Q: Which surface does the binder cover? The target is UniProt B1L550, or possibly one domain of it, and the binder is a 94-residue minibinder.

Target sequence: MRLPEELLERARDIHSEAPSHRIKLDRVGSFGLKVPVEFKGFLLLAEADVWVSLPEGRRGVDLSRQVEAIYELSNPPKDPFSLCREAAISLLEKLNYADSSGVSIRFDAPLQDGESLKYYGVEISSIASDEIINKIRVEILGMTACPCTAELIRAYKSSEIAATHTQRSLGILEVSTKAEHPDPDKLASIIERAMSSPLRTYTKRPDEGGLVIRSLSNARLAEDVVREMIHLFLEEFGHLPEDTHILAAVRSMESVHMHDIYAERSFSLDEIRKEISSH

Starting binder: GEIRVTVEIEKDGKRIRFVYVFTSPEELEKALKEIERVIRRSGADRVRITVEASSEEEAERLADELRELAERLGYDEIEVTREGNRFTVEAERE

Predicted structure:
């Protein structure tokens, strides 16, 4: 049933009224939208959230205009990073009563893995006001091997046995910057290179043996995985603005424990450079 | 070298500023296309684009490209100022 358009002339515009309680709101939006994106030649289904700020003198947000804004930009499907930044700017322009807007987009990014694909998690956001702040979070699984157990076993039989426990570990890099979003593949590569070994979608036995040997040869504490991620990040992205903020973390699903191990460091580029130069 | 592009758009007194930092020509071409789309959709009254290029030759080429972009978008008051490797394009319309 579609109501007559003429009713718009007789009905109050509830959204433009002043509210009974003049309290501003920081985020009013539409969350969990399905949007198509194109990433490295793949057509992917992403999930998006869109929001704007609401001043104390305005009762409501034109929520349909928020949804319209991002869907207009998503047809035809395009690069999720451009979509994210452009949608944030468009929201702020279309909803001119807002002081700020935000867009987040989540998807699983494909990564070539021999003759197959593997996937890693990507979440991006753009928050627009008098400037724009872009954030990206990348999560990818790798393999870690415990160096403490490896050393103990090596000492046990004078190198007759080369062994230690290995486990999947989730690596995390999160970057917040005034520049455009960093390349997620480069962030994923940094995480994988910091691990004892990457994970594969599948292996045949000779390749699996090599993977295990590689992990044993690169045994690392979770703390040192985080330190290596930071080192590699600075080599690749040291050119970003000095107030760029980074979080580097590892959650290791230790195969010999009922619980996980976690290590994390957050910093700005300015902060970490001062720290490193002081030693 | 490194190229830094700062874009400021203004509509009805509301200003938005965003930044690009790259080291490759491919990134620059993608950024210029995004900048054009953003400005076109904004209907901005005033635009300022500041570029810190890697050389004077590159600065002149980019200044020419950005002036042409502003013309395509319908701006009728376009001013380009340059200081070495840095230039600013200011465009206005009613």
């Amino acid at each position: 049933m579609r109501l007559p358009e003429e009713l718009l002339e007789r009905a109050r515009d509830i959204h433009s009224e002043a509210p009974s309680h003049r309290i501003k709101l920081d985020r009013v939006g539409s969350f969990g939208l399905k949007v198509p994106v194109e990433f490295k030649g793949f057509l992917l289904l992403a999930e998006a959230d869109v929001w704007v700020s609401l001043p104390e003198g305005r009762r409501g947000v034109d929520l349909s205009r928020q949804v319209e804004a991002i869907y207009e930009l998503s047809n035809p499907p395009k690069d999720p990073f451009s979509l994210c930044r452009e949608a944030a700017i468009s929201l702020l322009e279309k909803l001119n009563y807002a002081d700020s807007s935000g867009v987040s987009i989540r998807f699983d990014a494909p990564l070539q893995d021999g003759e197959s694909l593997k996937y890693y998690g990507v979440e991006i956001s753009s928050i627009a006001s008098d400037e724009i702040i872009n954030k990206i979070r990348v999560e990818i699984l790798g393999m870690t091997a415990c160096p403490c157990t490896a050393e103990l076993i090596r000492a046990y039989k004078s190198s007759e046995i080369a062994a230690t426990h290995t486990q999947r570990s989730l690596g995390i890099l999160e970057v917040s910057t005034k520049a455009e979003h960093p390349d997620p593949d480069k962030l994923a590569s940094i995480i994988e290179r910091a691990m004892s070994s990457p994970l594969r979608t599948y292996t045949k036995r000779p390749d699996e043996g090599g993977l295990v040997i590689r992990s044993l040869s690169n045994a690392r504490l979770a703390e040192d995985v985080v330190r290596e991620m930071i080192h590699l990040f600075l080599e690749e992205f040291g050119h970003l603005p000095e107030d760029t903020h980074i979080l580097a973390a590892v959650r290791s699903m230790e195969s010999v424990h009922m619980h996980d191990i976690y290590a994390e460091r957050s910093f700005s580029l300015d902060e970490i450079r001062k720290e490193i130069s002081s030693h | 070298g490194e190229i830094r592009v700062t874009v400021e758009i203004e509509k009805d007194g509301k200003r938005i500023r965003f930044v690009y930092v790259f080291t490759s020509p491919e990134e620059l071409e993608k950024a210029l296309k995004e900048i054009e789309r953003v400005i076109r959709r904004s209907g901005a009254d005033r635009v300022r684009i500041t570029v810190e290029a890697s050389s004077e030759e590159e600065a002149e080429r980019l200044a020419d490209e950005l002036r042409e972009l502003a013309e395509r978008l319908g701006y009728d008051e376009i001013e380009v100022t340059r200081e070495g490797n840095r230039f600013t394009v200011e465009a206005e319309r009613e």

A: It covers a helical face and the loops beside it, where the target's hydrophobic L73, I89, L92 and I132 lie among charged residues. The binder's first helix rests on that face, while its second strand pairs with the backbone of target D130 and I132. All structures and outcomes here are computed, and none has been checked by experiment.

Q: In that strand, binder I16 touches target L92. In the helix, K30 pairs with target D79, E34 bonds to target S82 and R85, and R41 rests on target L73. Is I16Y+K30I+E34Y+R41Q predicted to be an improvement or a regression?

A: A large regression, so the starting design remains the parent, the best so far on which each new design is built. The mutant cannot be placed reliably. Removing salt bridges while adding bulky rings may be responsible, but no single mutation can be blamed.

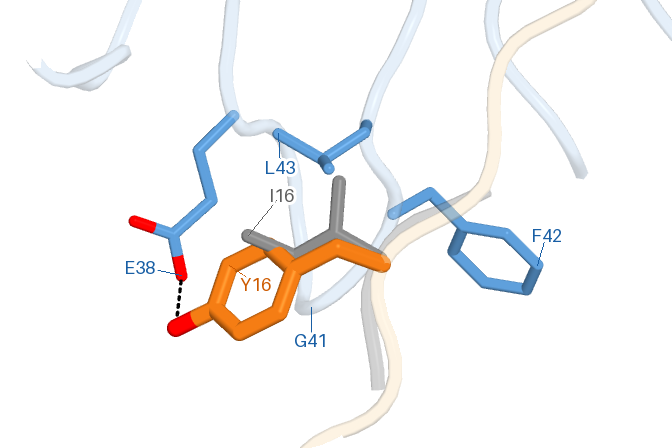
I16Y near target E38, G41, F42 and L43, with the old binder laid onto the new pose, the old side chain gray, the new one orange and target residues blue. Only one of the repeated predictions is pictured each time, with dashes for its possible hydrogen bonds; the discussion ignores those that don't recur across predictions.

Q: Strand residue V19 grazes target K178 to E180, and V21 meets target A179, E180 and H239. In the helix, V38 touches target I89 and S42 skims target E93. Should I expect V19L+V21R+V38I+S42T to change binding?

A: Yes, for the better by prediction, and this becomes the parent. L19 lies against target K178 and A179 and pairs backbones with E180. R21 hydrogen-bonds to the target's H239 backbone and reaches P241. I38 adds target E86, and T42 settles against target E93. Larger side chains probably fill gaps, though their shares are unknown.

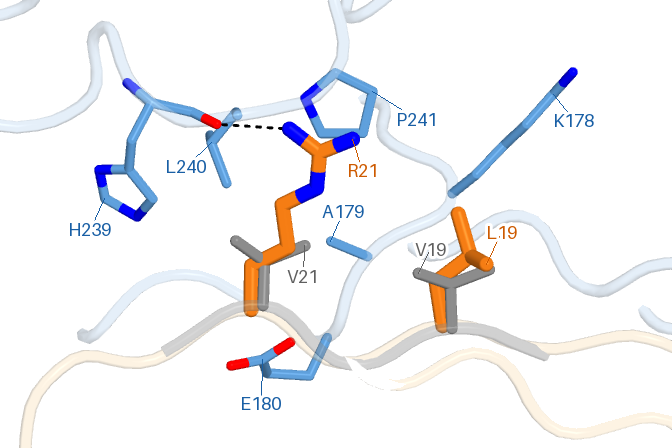
V21R and V19L beside target K178 to E180 and H239 to P241.

Q: L66, in the binder's second helix, has no lasting target contact. Would L66F make binding stronger?

A: No, predicted binding stays about the same, and the parent is kept. F66 also stays clear of the target, which likely explains why.

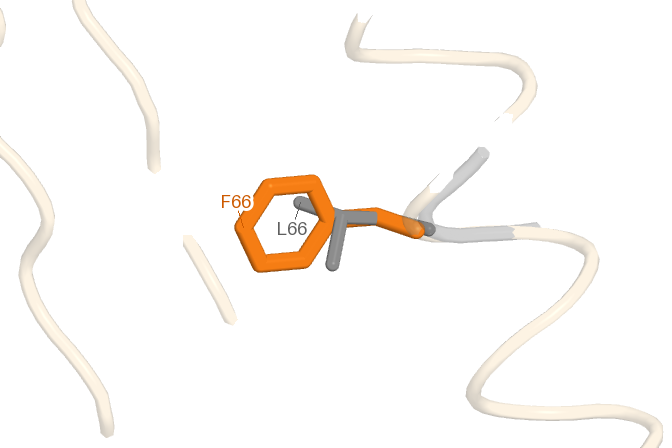
L66F, with no target residue near enough to draw.

Q: Binder L19 lies along target K178 to E180, and F22, on the same strand, brushes target E180. Would L19M+F22I help or hurt?

A: It is predicted to help slightly, and both mutations carry forward. M19 keeps target K178 and A179 but loses the backbone bond, I22 still only brushes the target, and binder T23 gains target H239. These contacts don't clearly explain the gain.

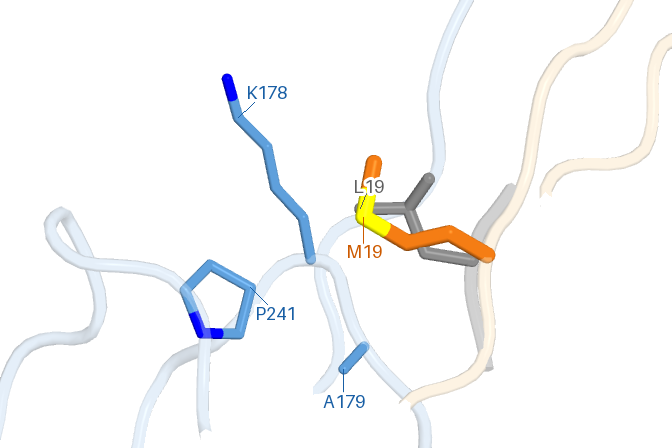
L19M beside target K178, A179 and P241.

Q: Binder R21 now touches target A179, E180 and P241, while E34 bonds to target S82 and R85. Does R21H+E34W strengthen the hold?

A: No, modelled binding gets far weaker, and the parent stays. No dependable pose emerges. Both designs that put a ring at position 34 fare badly, which suggests the glutamate's polar bonds matter, although each carries other mutations.

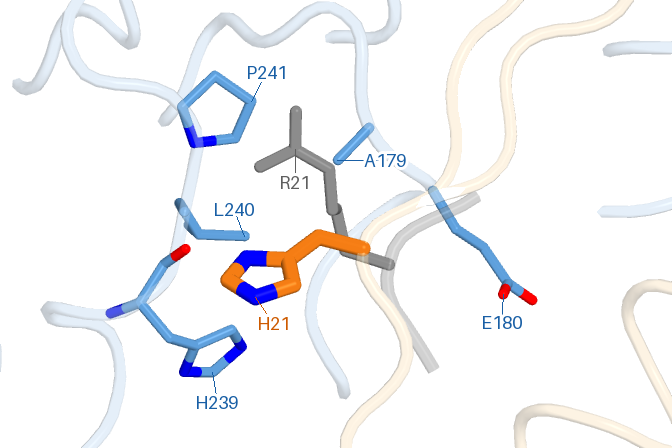
R21H with target A179, E180 and H239 to P241.

Q: K11, in the binder's first strand, just reaches target E93, and helix residue R37 forms a salt bridge with target E86. Is K11H+R37N an improvement or a regression over the parent?

A: A large predicted regression, so it is dropped. The new contacts are unknown. Losing positive charge opposite an acidic helix is a plausible cause.

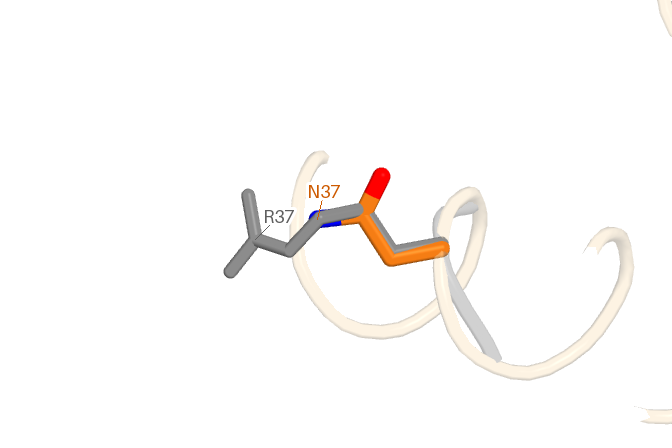
R37N, with the old binder laid onto the new pose and no target residue near enough to draw.

Q: Binder M19 touches target K178 and A179, I22 grazes target E180, and T42 meets target E93. Should M19L+I22F+T42F leave binding intact or change it?

A: The prediction is a change for the better, giving a new parent. L19 and F22 keep similar contacts, F42 covers target I89 and E93, and binder K11 gains a salt bridge to that E93. The reversions make this the second design plus T42F alone, so the credit goes to F42, probably because its ring buries the hydrophobic target I89.

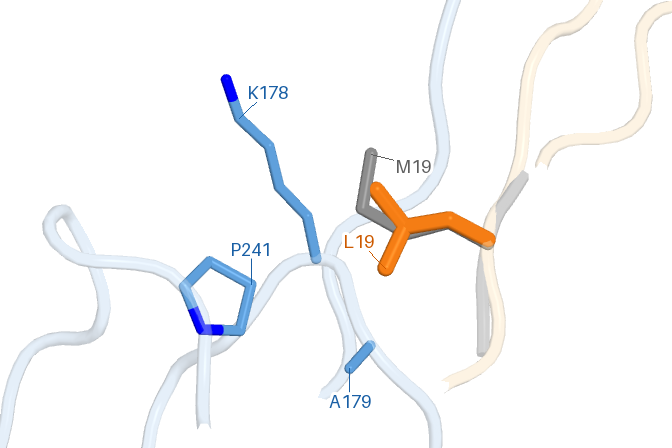
M19L beside target K178, A179 and P241.

Q: In the second strand, K14 bonds to the target backbone at L92, N96 and A98, and R21 bonds to target E180 and H239. Helix residue E27 has no stable contact. With K14R+R21I+E27K, would binding get stronger?

A: Yes, it is computed to be stronger, and all three are kept. R14 retains the bonds to target N96 and A98 and leans on L92. I21 nestles among target A179, H239 and P241, keeping the backbone bond to E180. Binder K30 pairs with target D79 again, though K27 sits near the like-charged target K186. A branched hydrocarbon may suit the site around position 21, but its effect isn't isolated.

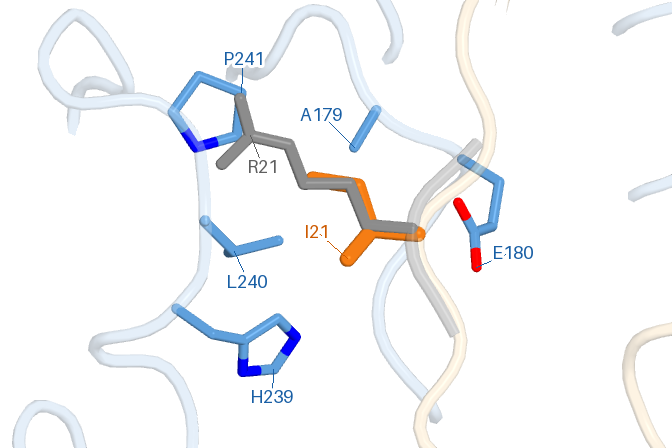
R21I with target A179, E180 and H239 to P241.

Q: Binder L19 rests on target K178 and A179 and pairs backbones with E180. Would L19M alone help or hurt?

A: Neither, by prediction, so the parent stands. M19 makes the same contacts, suggesting that either flexible hydrophobic chain fits. Binder K27 gains a salt bridge to target D183, while I21 loses its bond to target E180.

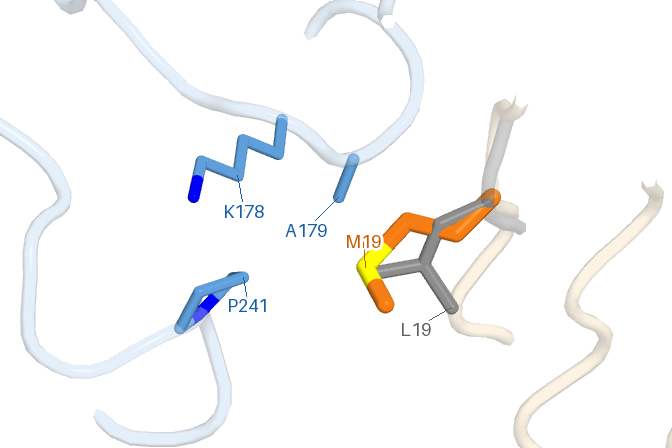
L19M next to target K178, A179 and P241.

Q: Binder L19 has those same contacts, F22 skims target E180, and R41 pairs with target E72 while lying on L73. Does L19M+F22I+R41L tighten the hold?

A: No, predicted binding stays roughly where it was, and nothing carries forward. M19 adds target P241, I22 has no lasting contact, and L41 touches target L73 and E86 without the salt bridge. Binder I16 shifts from target L92 to I89, while binder R14 and F18 lose some packing. Gains and losses may cancel.

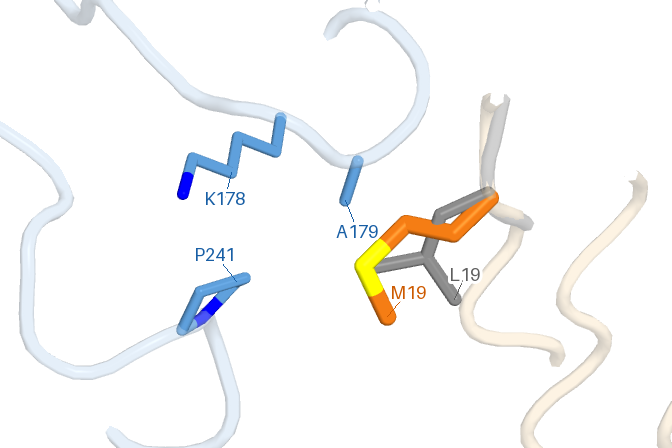
L19M with target K178, A179 and P241.

Q: Strand residue Y20 lies against target E180, and binder R41 still meets target E72 and L73. Is Y20R+R41S an improvement or a regression?

A: A severe regression in the prediction, leaving the parent in place. The binder's position is too uncertain to assign contacts. Serine is probably too short to cover target L73, and arginine may replace the flat ring poorly, but either could dominate.

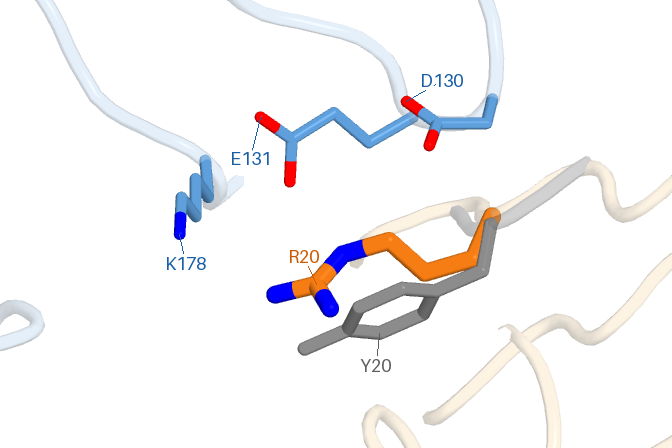
Y20R near target D130, E131 and K178, with the old binder laid onto the new pose.

Q: With binder L19 along target K178 to E180, and F22 brushing target E180, should I expect L19M+F22I to change this parent's binding?

A: Yes, slightly for the better as modelled, and it becomes the parent. M19 keeps target K178 and A179 without the backbone bond, I22 makes no stable contact, and binder I21 gains target L240. Since L19M alone is neutral, F22I or the pairing seems responsible, perhaps by reseating the strand. Adding R41L, as earlier, apparently erases this small gain.

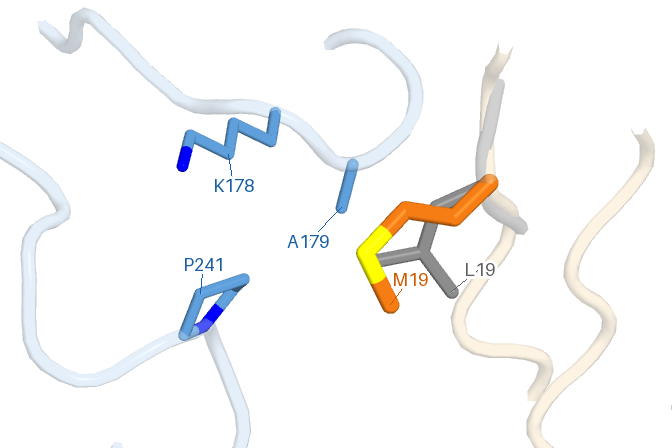
L19M alongside target K178, A179 and P241.

Q: Binder I21 touches target A179, E180 and H239 to P241, and R41 meets target E72 and L73. If the binder carried I21V+R41L, would it bind more strongly?

A: No, expected binding is about the same, and the parent remains. The shorter V21 loses target L240 and P241, and L41 trades target E72 for E86. Binder R17 gains a salt bridge to target E131, which may compensate.

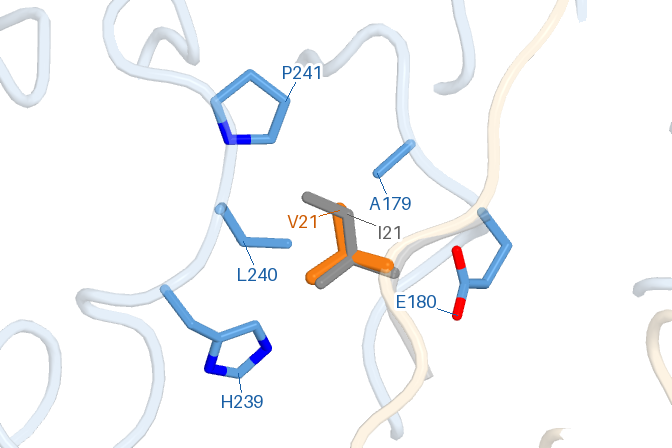
I21V with target A179, E180 and H239 to P241.

Q: K33 and E65, in the binder's first and second helices, have no lasting contacts, while R41 meets target E72 and L73. Would K33E+R41L+E65K help or hurt?

A: Neither, in the prediction, so it isn't adopted. E33 and K65 stay off the interface, and L41 again touches target L73 and E86. Leucine's packing probably makes up for much of the lost salt bridge.

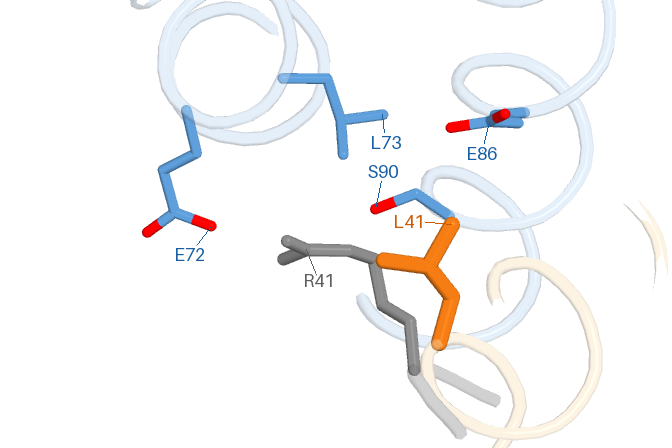
R41L with target E72, L73, E86 and S90.

Q: Which design is best overall?

A: The one carrying K14R+V19M+V21I+F22I+E27K+V38I+S42F relative to the start. Its predicted binding is far better, and its interface is modelled with confidence.

Final binder: GEIRVTVEIEKDGRRIRFMYIITSPEKLEKALKEIERIIRRFGADRVRITVEASSEEEAERLADELRELAERLGYDEIEVTREGNRFTVEAERE

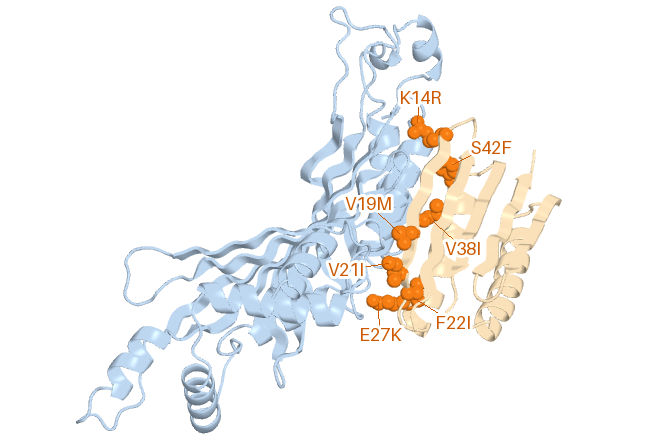
The whole final complex, with the target pale blue, the binder pale orange and side chains that differ from the start as orange spheres.

Q: What does this target want from a binder?

A: The predictions favor a strand that pairs backbones with target D130 and I132 through R17, with hydrophobic I16 and F18 covering target I89, L92 and I132. Along that strand, they favor arginine or lysine at 14, leucine or methionine at 19, tyrosine at 20, and isoleucine or valine at 21, facing target A179 and H239.

On the binder's helix, they favor I38 and especially the aromatic F42 over target I89. Complementary charges surround these: binder E34 for target R85, R37 for target E86, and the first strand's K11 for target E93. Binder position 41 accepts arginine or leucine against target L73.

They argue against rings at 34, removing the charges at 11 and 37, and losing Y20 while shortening R41, though each warning comes from combined mutations.